User: The target is a MaoC-like domain-containing protein from Nocardiaceae: MTVQLPEVRLPLTFQRLIMSAGASRDFAPAHIDPDAARAGGAPGAYADVMFVLAMFERCVGEWAGGRGTLQSLDGITLHGFVLAGEDVVVRGVVTQECDTSTTVDLVLVQAADRRAASATAVVRWEGA

The starting binder is an antibody Fv: VH: QVQLQQSDAELVKPGASVKISCKASGYTFDDYFLHWVKQKPEQGLEWIGYIDGDDGYTKYNEKFKGKATLTADKSSSTAYMQLNSLTSEDSAVYFCKMGGPDYWGQGTTLTVSS VL: DIVMTQSQKFMSTSLGNRVSVTCKASQNISNDLAWFQQKPGQSPKTLIYSASNRQSGVPDRFTGSGSGTDFTLTINNVQSEDLAEYFCQQKYSAPLTFGGGTKLEIK

Backbone model:
């Protein structure tokens, strides 16, 4: 039986994209201007990688609570655009458990239709 | 050109099982989930579930847990739906659908007859 | 489960007219709604995704609007080939439920 993390959902509004661009100081036109994104071949404005990392950290953090900490995120892969106007859902599955740590595969999904990003997380447990 | 080719219509007896296939071509199978939808004559559409063809992750409509089992073969870009313990209520047209860009299979008609 | 209600089961119109098909969600679904067209004897075809984004290849006379709980598919300048049934589907939360459908007739 595969252990699944609780899913984390976040509405990805255009305002949230602008706030993310400000926080990461990544003002590439594709992140803040839908027409510029379309001119570059994207369906619309999309999030930067820092947004994706934050969502993965949130998913792990909500699951681990105060009992463990995110030790690493490895193999971060962008499979497609993380688009404004569609909710972001992060899902996770435990793939390995050791005495002091747990490995989780994470996937960022949009619109229940596609994987947009993935990564592997290692969580270190308190008191292990 | 994206195409979803489903297996042929099935006529089966109550209590049997059937496995419907959906072969995808013209896109990267790993990047989009494959959904299954049931349509009975003169009735609406029911979402059965989806499978992530990359890692085998599935999500089901609770109404179909135990009835439907979704699998995928990444190497052949083919998704499968097995329906168990068939009854006349399972007689319907079943569609596979690519997530994201909208491409539907042609449908597979299942008739369960005593 | 989120119930999607299409209160109009049938609509009849003339060529060139504007029609609106409505869909109401039993709870806030943000913009996570798609519209499908199904012609007799055919598979469904997506018209609109994310409430207002037109699918590639769909004529611009089809527009989607709304958010939250109330959504509308508007067909401007209705053509004879628009004879079909129209369904909404929410993609907010599993199970990804469909509306009951609205059949459009062209007189």
């Amino acid at each position: 039986m595969t252990v699944q993390l609780p899913e984390v959902r976040l509405p990805l509004t255009f305002q949230r994209l602008i706030m993310s661009a400000g926080a990461s100081r990544d003002f590439a036109p594709a992140h803040i201007d839908p027409d510029a994104a379309r001119a570059g071949g994207a369906p619309g404005a999309y999030a930067d990688v820092m947004f994706v990392l934050a969502m993965f950290e949130r998913c792990v953090g909500e699951w681990a609570g105060g009992r463990g900490t995110l030790q690493s995120l490895d193999g971060i892969t962008l499979h497609g655009f993380v688009l404004a106007g569609e909710d972001v859902v992060v899902r996770g599955v435990v793939t390995q458990e050791c005495d002091t740590s747990t490995t989780v595969d994470l996937v960022l999904v949009q619109a229940a239709d596609r994987r947009a990003a993935s990564a592997t997380a290692v969580v270190r447990w308190e008191g292990a | 050109q994206v195409q979803l080719q489903q297996s042929d219509a099935e006529l089966v007896k109550p209590g049997a099982s059937v496995k419907i296939s959906c072969k995808a071509s013209g896109y990267t199978f790993d990047d989009y989930f494959l959904h299954w939808v049931k349509q009975k004559p003169e009735q609406g559409l029911e979402w059965i579930g989806y499978i992530d063809g990359d890692d085998g992750y599935t999500k089901y409509n609770e109404k179909f847990k135990g009835k439907a089992t979704l699998t995928a073969d990444k190497s052949s870009s083919t998704a499968y739906m097995q329906l168990n313990s068939l009854t006349s209520e399972d007689s319907a047209v079943y569609f596979c659908k690519m997530g994201g860009p909208d491409y539907w299979g042609q449908g597979t008609t299942l008739t369960v007859s005593s | 489960d989120i119930v999607m209600t299409q209160s109009q089961k049938f609509m009849s119109t003339s060529l060139g007219n504007r029609v609106s098909v409505t869909c109401k969600a039993s709870q806030n679904i943000s913009n996570d709604l798609a519209w499908f067209q199904q012609k007799p004897g055919q598979s469904p075809k997506t018209l609109i995704y994310s409430a207002s984004n037109r699918q590639s290849g769909v004529p611009d006379r089809f527009t989607g609007s709304g958010s939250g709980t109330d959504f509308t598919l508007t067909i401007n300048n209705v053509q004879s080939e628009d004879l079909a049934e129209y369904f909404c589907q929410q993609k907010y939360s599993a199970p990804l439920t469909f509306g009951g459908g609205t059949k459009l007739e062209i007189k």

Where does it sit?

Reply: It covers target strands bearing Arg9, Asp87, Arg91, Val93, Val109 and Arg115, and loops bearing Gln4, Glu7, Ala112 and Asp113. All structures and outcomes here are computed, and none is measured. Numbering is sequential along each chain. Binder residues are marked heavy or light, and the rest are the target's. The template is the best design so far.

User: Light Ser50 grazes Glu86, and light Lys91 forms a salt bridge with Asp113. Is the mutant with light serine 50 to alanine and lysine 91 to glycine predicted to bind more strongly?

Reply: No, it is predicted to bind more weakly, so the template stays. No reliable pose emerges, though losing the charge opposite Asp113 is a plausible cause.

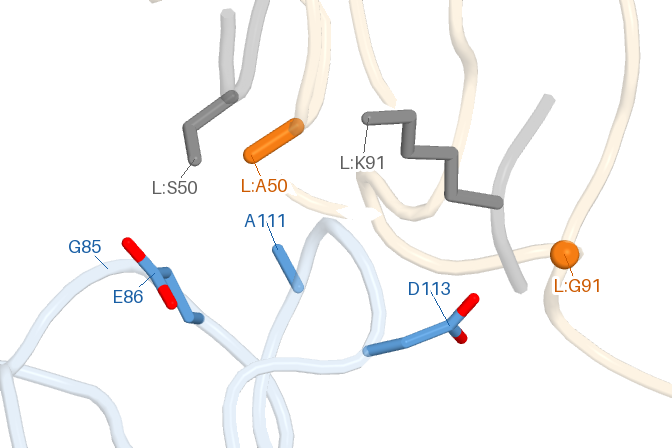
Light serine 50 to alanine and lysine 91 to glycine, with old side chains gray, new ones orange, and target residues, including Glu86 and Asp113, blue. Throughout, dashed lines are the polar contacts of just the one model drawn; the text counts only contacts that most of the models share.

User: Heavy Tyr32 rests against Arg114, and heavy Gly100 hydrogen-bonds through its backbone to Asp113. Do heavy tyrosine 32 to asparagine and glycine 100 to lysine tend to improve or spoil predicted binding?

Reply: They improve it greatly in the prediction, and this mutant becomes the template. Heavy Asn32 only brushes Arg115, and heavy Lys100 has no steady partner. Heavy His35 now lies against Asp113 and heavy Asp55 against Val93, while heavy Phe33 loses its contacts with Ala112 and Arg114. These shifts do not readily explain the gain or credit either edit.

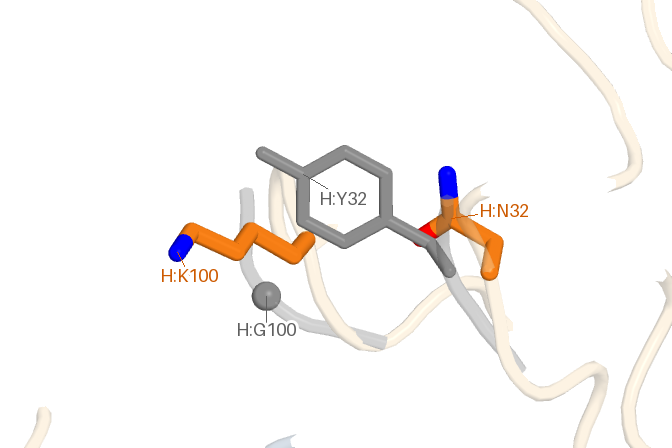
Heavy tyrosine 32 to asparagine and glycine 100 to lysine, with the old binder laid onto the new pose.

User: Heavy Asp55 pairs with Arg91 and touches Val93, near the like-charged Asp105. Light Ser30 hydrogen-bonds to the Gly85 backbone. Is modelled binding better with heavy aspartate 55 to tyrosine and light serine 30 to tyrosine?

Reply: No, it is modelled as far worse, and the template stands. The mutant cannot be placed confidently. Either ring may be too bulky to replace a small polar group.

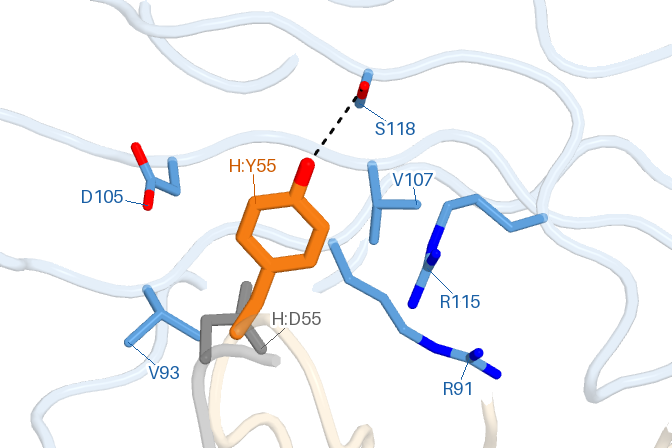
Heavy aspartate 55 to tyrosine, with target Arg91, Val93 and Asp105.

User: Heavy Asp54 sits near Asp105, and light Leu96 leans on Ala112. What do heavy aspartate 54 to glutamate and light leucine 96 to isoleucine do to predicted affinity?

Reply: Nothing meaningful; predicted affinity holds steady, as does the template. Heavy Glu54 skims Arg115, and light Ile96 still meets Ala112. Preserving charge and hydrophobicity probably makes the edits tolerable.

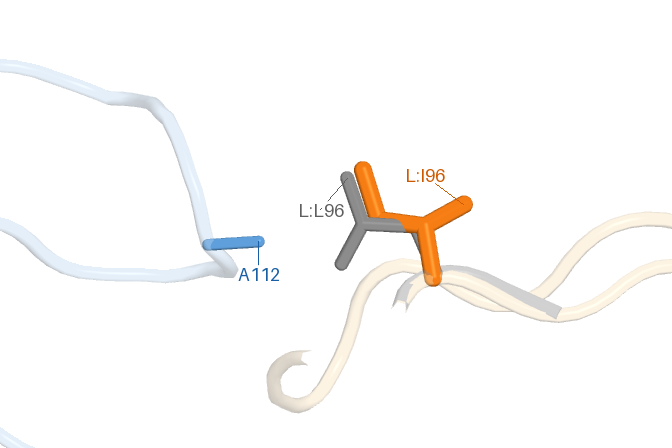
Light leucine 96 to isoleucine, with target Ala112.

User: Heavy Tyr57 lies across Gln4, Arg91 and Val93 and hydrogen-bonds to Glu7, which also pairs with heavy Lys59. Is stronger binding predicted with heavy tyrosine 57 to tryptophan and lysine 59 to aspartate?

Reply: No, far weaker binding is predicted, so both are dropped. The pose shifts. Heavy Trp57 keeps most of the ring's partners, but heavy Asp59 faces Glu7 with a like charge. Turning attraction into repulsion likely contributes.

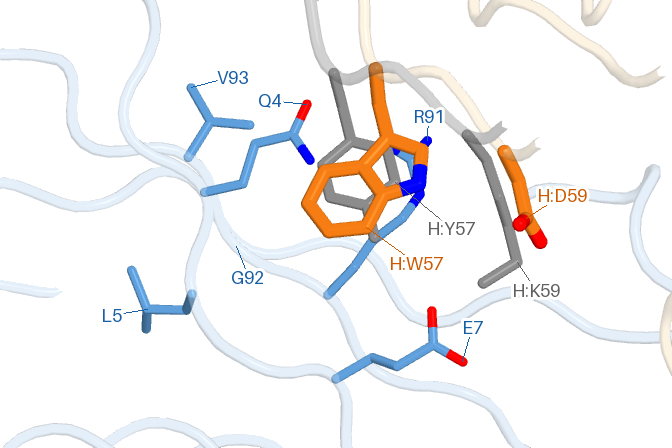
Heavy tyrosine 57 to tryptophan and lysine 59 to aspartate, with target Gln4, Glu7 and Arg91.

User: Heavy Tyr57 has those same partners, and light Asp32 touches Ala111 near Glu86. Do heavy tyrosine 57 to serine and light aspartate 32 to asparagine improve or spoil computed binding?

Reply: They spoil computed binding badly, leaving the template unchanged. There is no dependable pose, but serine is presumably too small to cover the ring's patch.

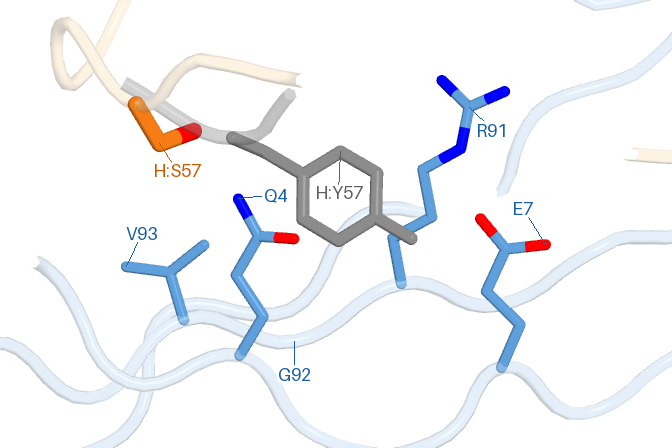
Heavy tyrosine 57 to serine, with target Gln4, Glu7, Arg91 and Val93.

User: Heavy Asp30 grazes Arg115, and light Leu96 contacts Ala112. Is the binder expected to do better with heavy aspartate 30 to glutamate and light leucine 96 to histidine?

Reply: No, it is expected to do far worse, and neither is kept. Heavy Glu30 gains a backbone hydrogen bond to Arg115, but light His96 scarcely reaches Ala112. A polar ring may suit that methyl group less well than leucine or isoleucine does.

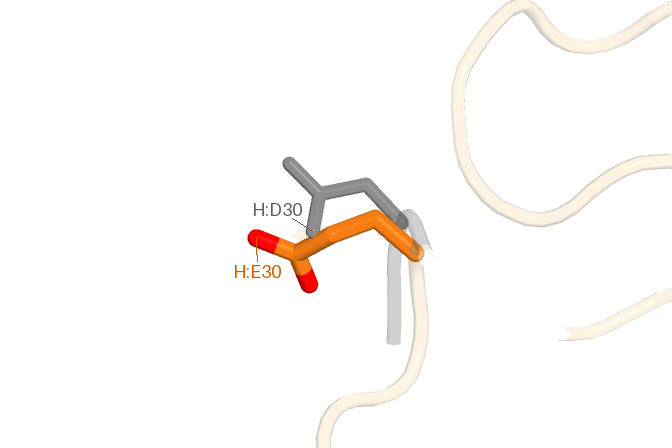
Heavy aspartate 30 to glutamate, with no target residue close enough to draw.

User: Heavy Phe33 presses against Val109 and Asp113, and heavy Lys59 pairs with Glu7. What do heavy phenylalanine 33 to lysine and lysine 59 to arginine do to predicted affinity?

Reply: They lower predicted affinity sharply, so the template stays. The pose is uncertain. Since arginine keeps the positive charge, trading the hydrophobic ring for lysine is the likelier problem.

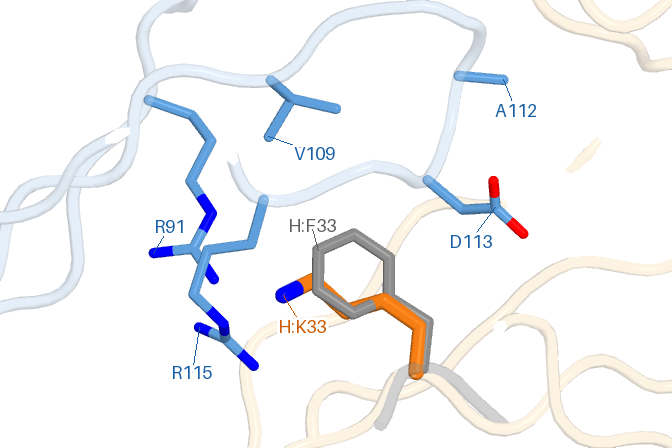
Heavy phenylalanine 33 to lysine, laid onto the earlier pose, with target Val109, Asp113 and Arg115.

User: Light Asp32 touches Ala111 near Glu86, and light Tyr92 rests on Asp87 and hydrogen-bonds to it. Is the mutant with light aspartate 32 to glutamate and tyrosine 92 to phenylalanine predicted to bind more strongly?

Reply: No, the prediction is comparable, and the template remains. Light Glu32 keeps the same neighbours, while light Phe92 only brushes Arg9, Asp87 and Ala112. The hydroxyl's bond seems dispensable.

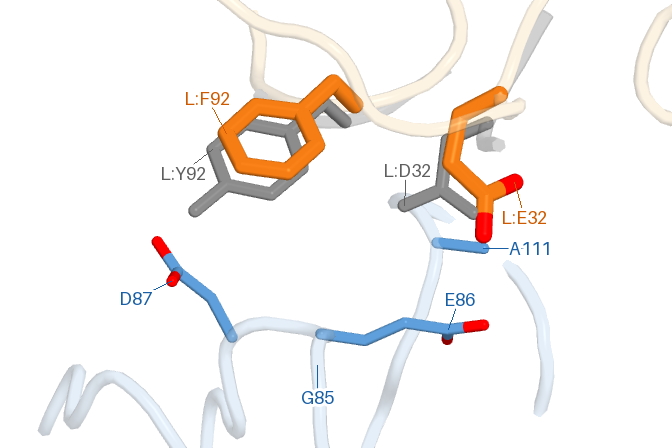
Light aspartate 32 to glutamate and tyrosine 92 to phenylalanine, with target Glu86, Asp87 and Ala111.

User: Heavy Asp55 still meets Arg91 and Val93 beside Asp105. Heavy Thr58 hydrogen-bonds to Gln4 through both backbone and side chain. Do heavy aspartate 55 to isoleucine and threonine 58 to isoleucine improve or spoil modelled binding?

Reply: They improve modelled binding, making this mutant the template. Heavy Ile55 nestles against Val93, Asp105 and Val107, and heavy Ile58 keeps only the backbone bond. Arg91 loses its salt bridges to heavy positions 52 and 55 but gains a hydrogen bond with heavy Tyr50. A compact hydrophobic group at heavy 55 plausibly suits the valines and relieves repulsion from Asp105, though either edit could contribute.

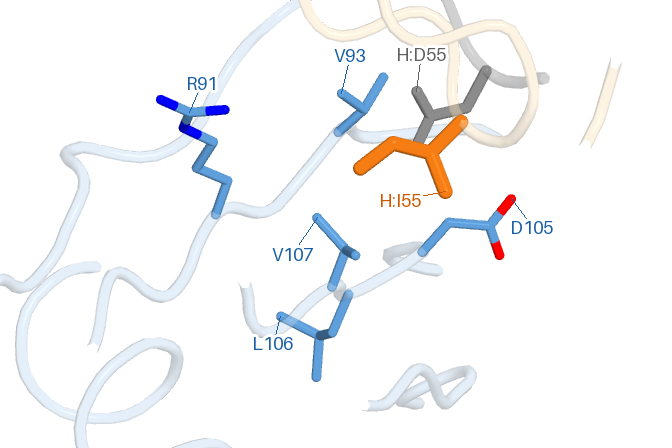
Heavy aspartate 55 to isoleucine, with target Val93, Asp105 and Val107.

User: Heavy Ile58 has that backbone bond to Gln4, and heavy Lys100 lacks a steady contact. Is predicted binding better with heavy isoleucine 58 to threonine and lysine 100 to glutamine?

Reply: No, it is predicted to be far worse, so the template holds. Heavy Thr58 regains its side-chain bond and heavy Gln100 meets Asp113 and Arg114, but heavy Asp54 loses a salt bridge to Arg115. The edited residues gain contacts, so the harm may be indirect.

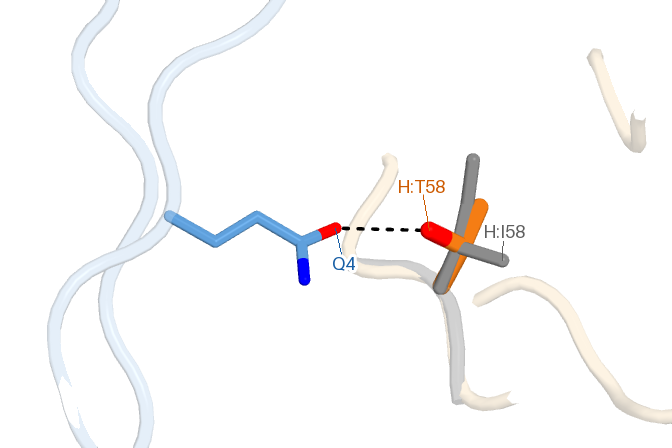
Heavy isoleucine 58 to threonine, with target Gln4.

User: The backbones of heavy Asp30 and Ile58 hydrogen-bond to Arg115 and Gln4, respectively. What do heavy aspartate 30 to threonine and isoleucine 58 to threonine do to computed affinity?

Reply: They lower computed affinity greatly and are not kept. Both backbone bonds survive, but the salt bridges from heavy Asp54 to Arg115 and light Lys91 to Asp113 disappear. Both mutants restoring heavy Thr58 fare poorly, suggesting that isoleucine helps position the loop, although that edit never appears alone.

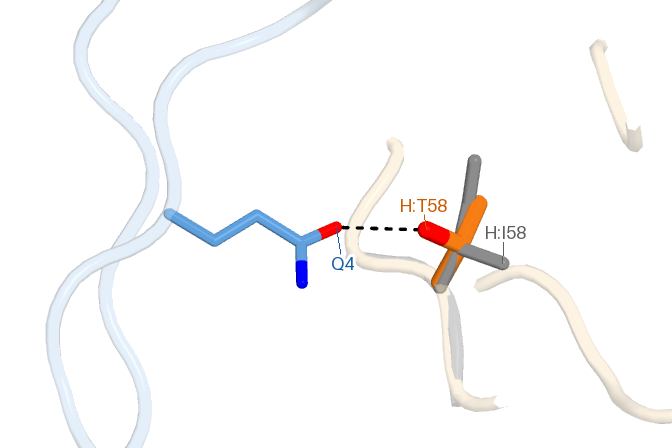
Heavy isoleucine 58 to threonine in this mutant, beside target Gln4.

User: Heavy Phe33 now contacts Asp113 and Arg115, and heavy Tyr57 covers Gln4, Arg91 and Val93. Is stronger binding predicted with heavy phenylalanine 33 to glycine and tyrosine 57 to arginine?

Reply: No, much weaker binding is predicted, and the template stays. No trustworthy pose results. Removing both rings probably costs packing, and the new arginine could repel Arg91.

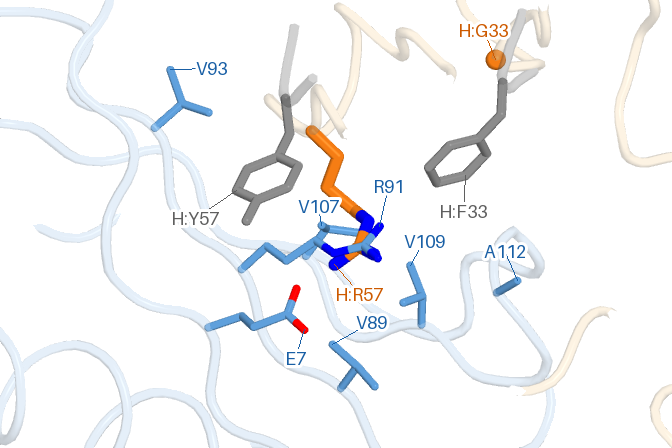
Heavy phenylalanine 33 to glycine and tyrosine 57 to arginine, laid onto the earlier pose, with target Arg91, Val93 and Val109.

User: Heavy Asp52 pairs with Arg115, and heavy Tyr57 covers the same patch. Do heavy aspartate 52 to glutamate and tyrosine 57 to glutamate improve or spoil predicted binding?

Reply: They spoil predicted binding severely, and both are discarded. With no reliable pose the reason is tentative: the longer acid may misalign the salt bridge, and glutamate lacks tyrosine's flat surface.

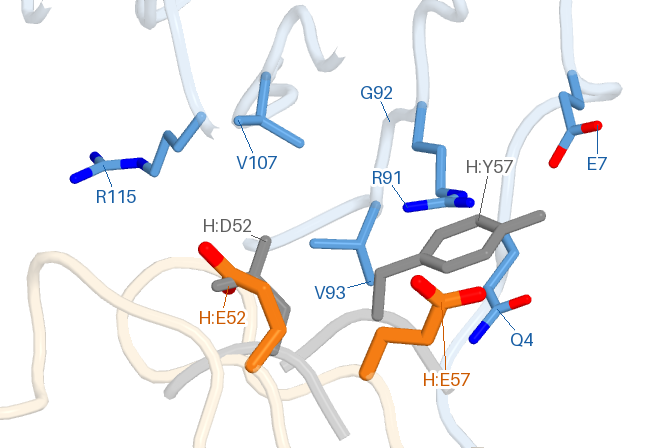
Heavy aspartate 52 to glutamate and tyrosine 57 to glutamate, with target Glu7, Arg91 and Arg115.

User: Which design is best overall?

Reply: The one carrying heavy Asn32, Ile55, Ile58 and Lys100, which is predicted to bind far better than the start: VH: QVQLQQSDAELVKPGASVKISCKASGYTFDDNFLHWVKQKPEQGLEWIGYIDGDIGYIKYNEKFKGKATLTADKSSSTAYMQLNSLTSEDSAVYFCKMGKPDYWGQGTTLTVSS VL: DIVMTQSQKFMSTSLGNRVSVTCKASQNISNDLAWFQQKPGQSPKTLIYSASNRQSGVPDRFTGSGSGTDFTLTINNVQSEDLAEYFCQQKYSAPLTFGGGTKLEIK

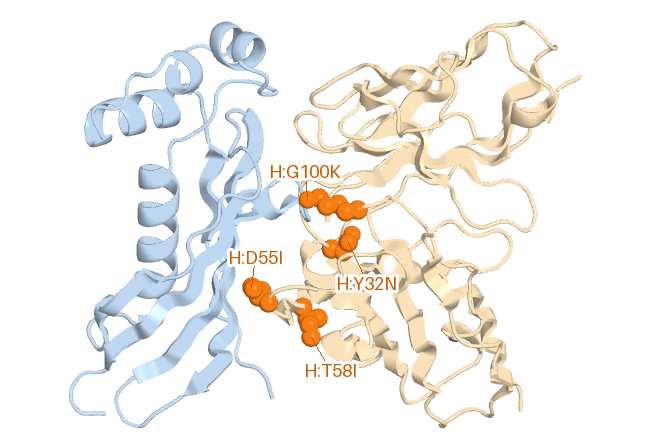
The final complex, with the target pale blue, the binder pale orange and side chains that differ from the start as orange spheres.

User: What does this target want from a binder?

Reply: The predictions favor aromatic rings at heavy 33, against Asp113 and Arg115, and heavy 57, over Gln4, Arg91 and Val93. They favor aliphatic side chains at heavy 55, by Val93 and Val107, and light 96, by Ala112. Complementary charges surround these: heavy Asp52 and Asp54 for Arg115, heavy Lys59 for Glu7, and light Lys91 for Asp113. Heavy Ile58, and heavy Asn32 together with Lys100, are also favored, for reasons their contacts leave unclear.

Because the edits come in pairs, each position's preference is an inference. With that caution, the predictions argue against removing the heavy 33 and 57 rings, reversing the charge at heavy 59, restoring threonine at heavy 58, or placing tyrosine at heavy 55 or histidine at light 96.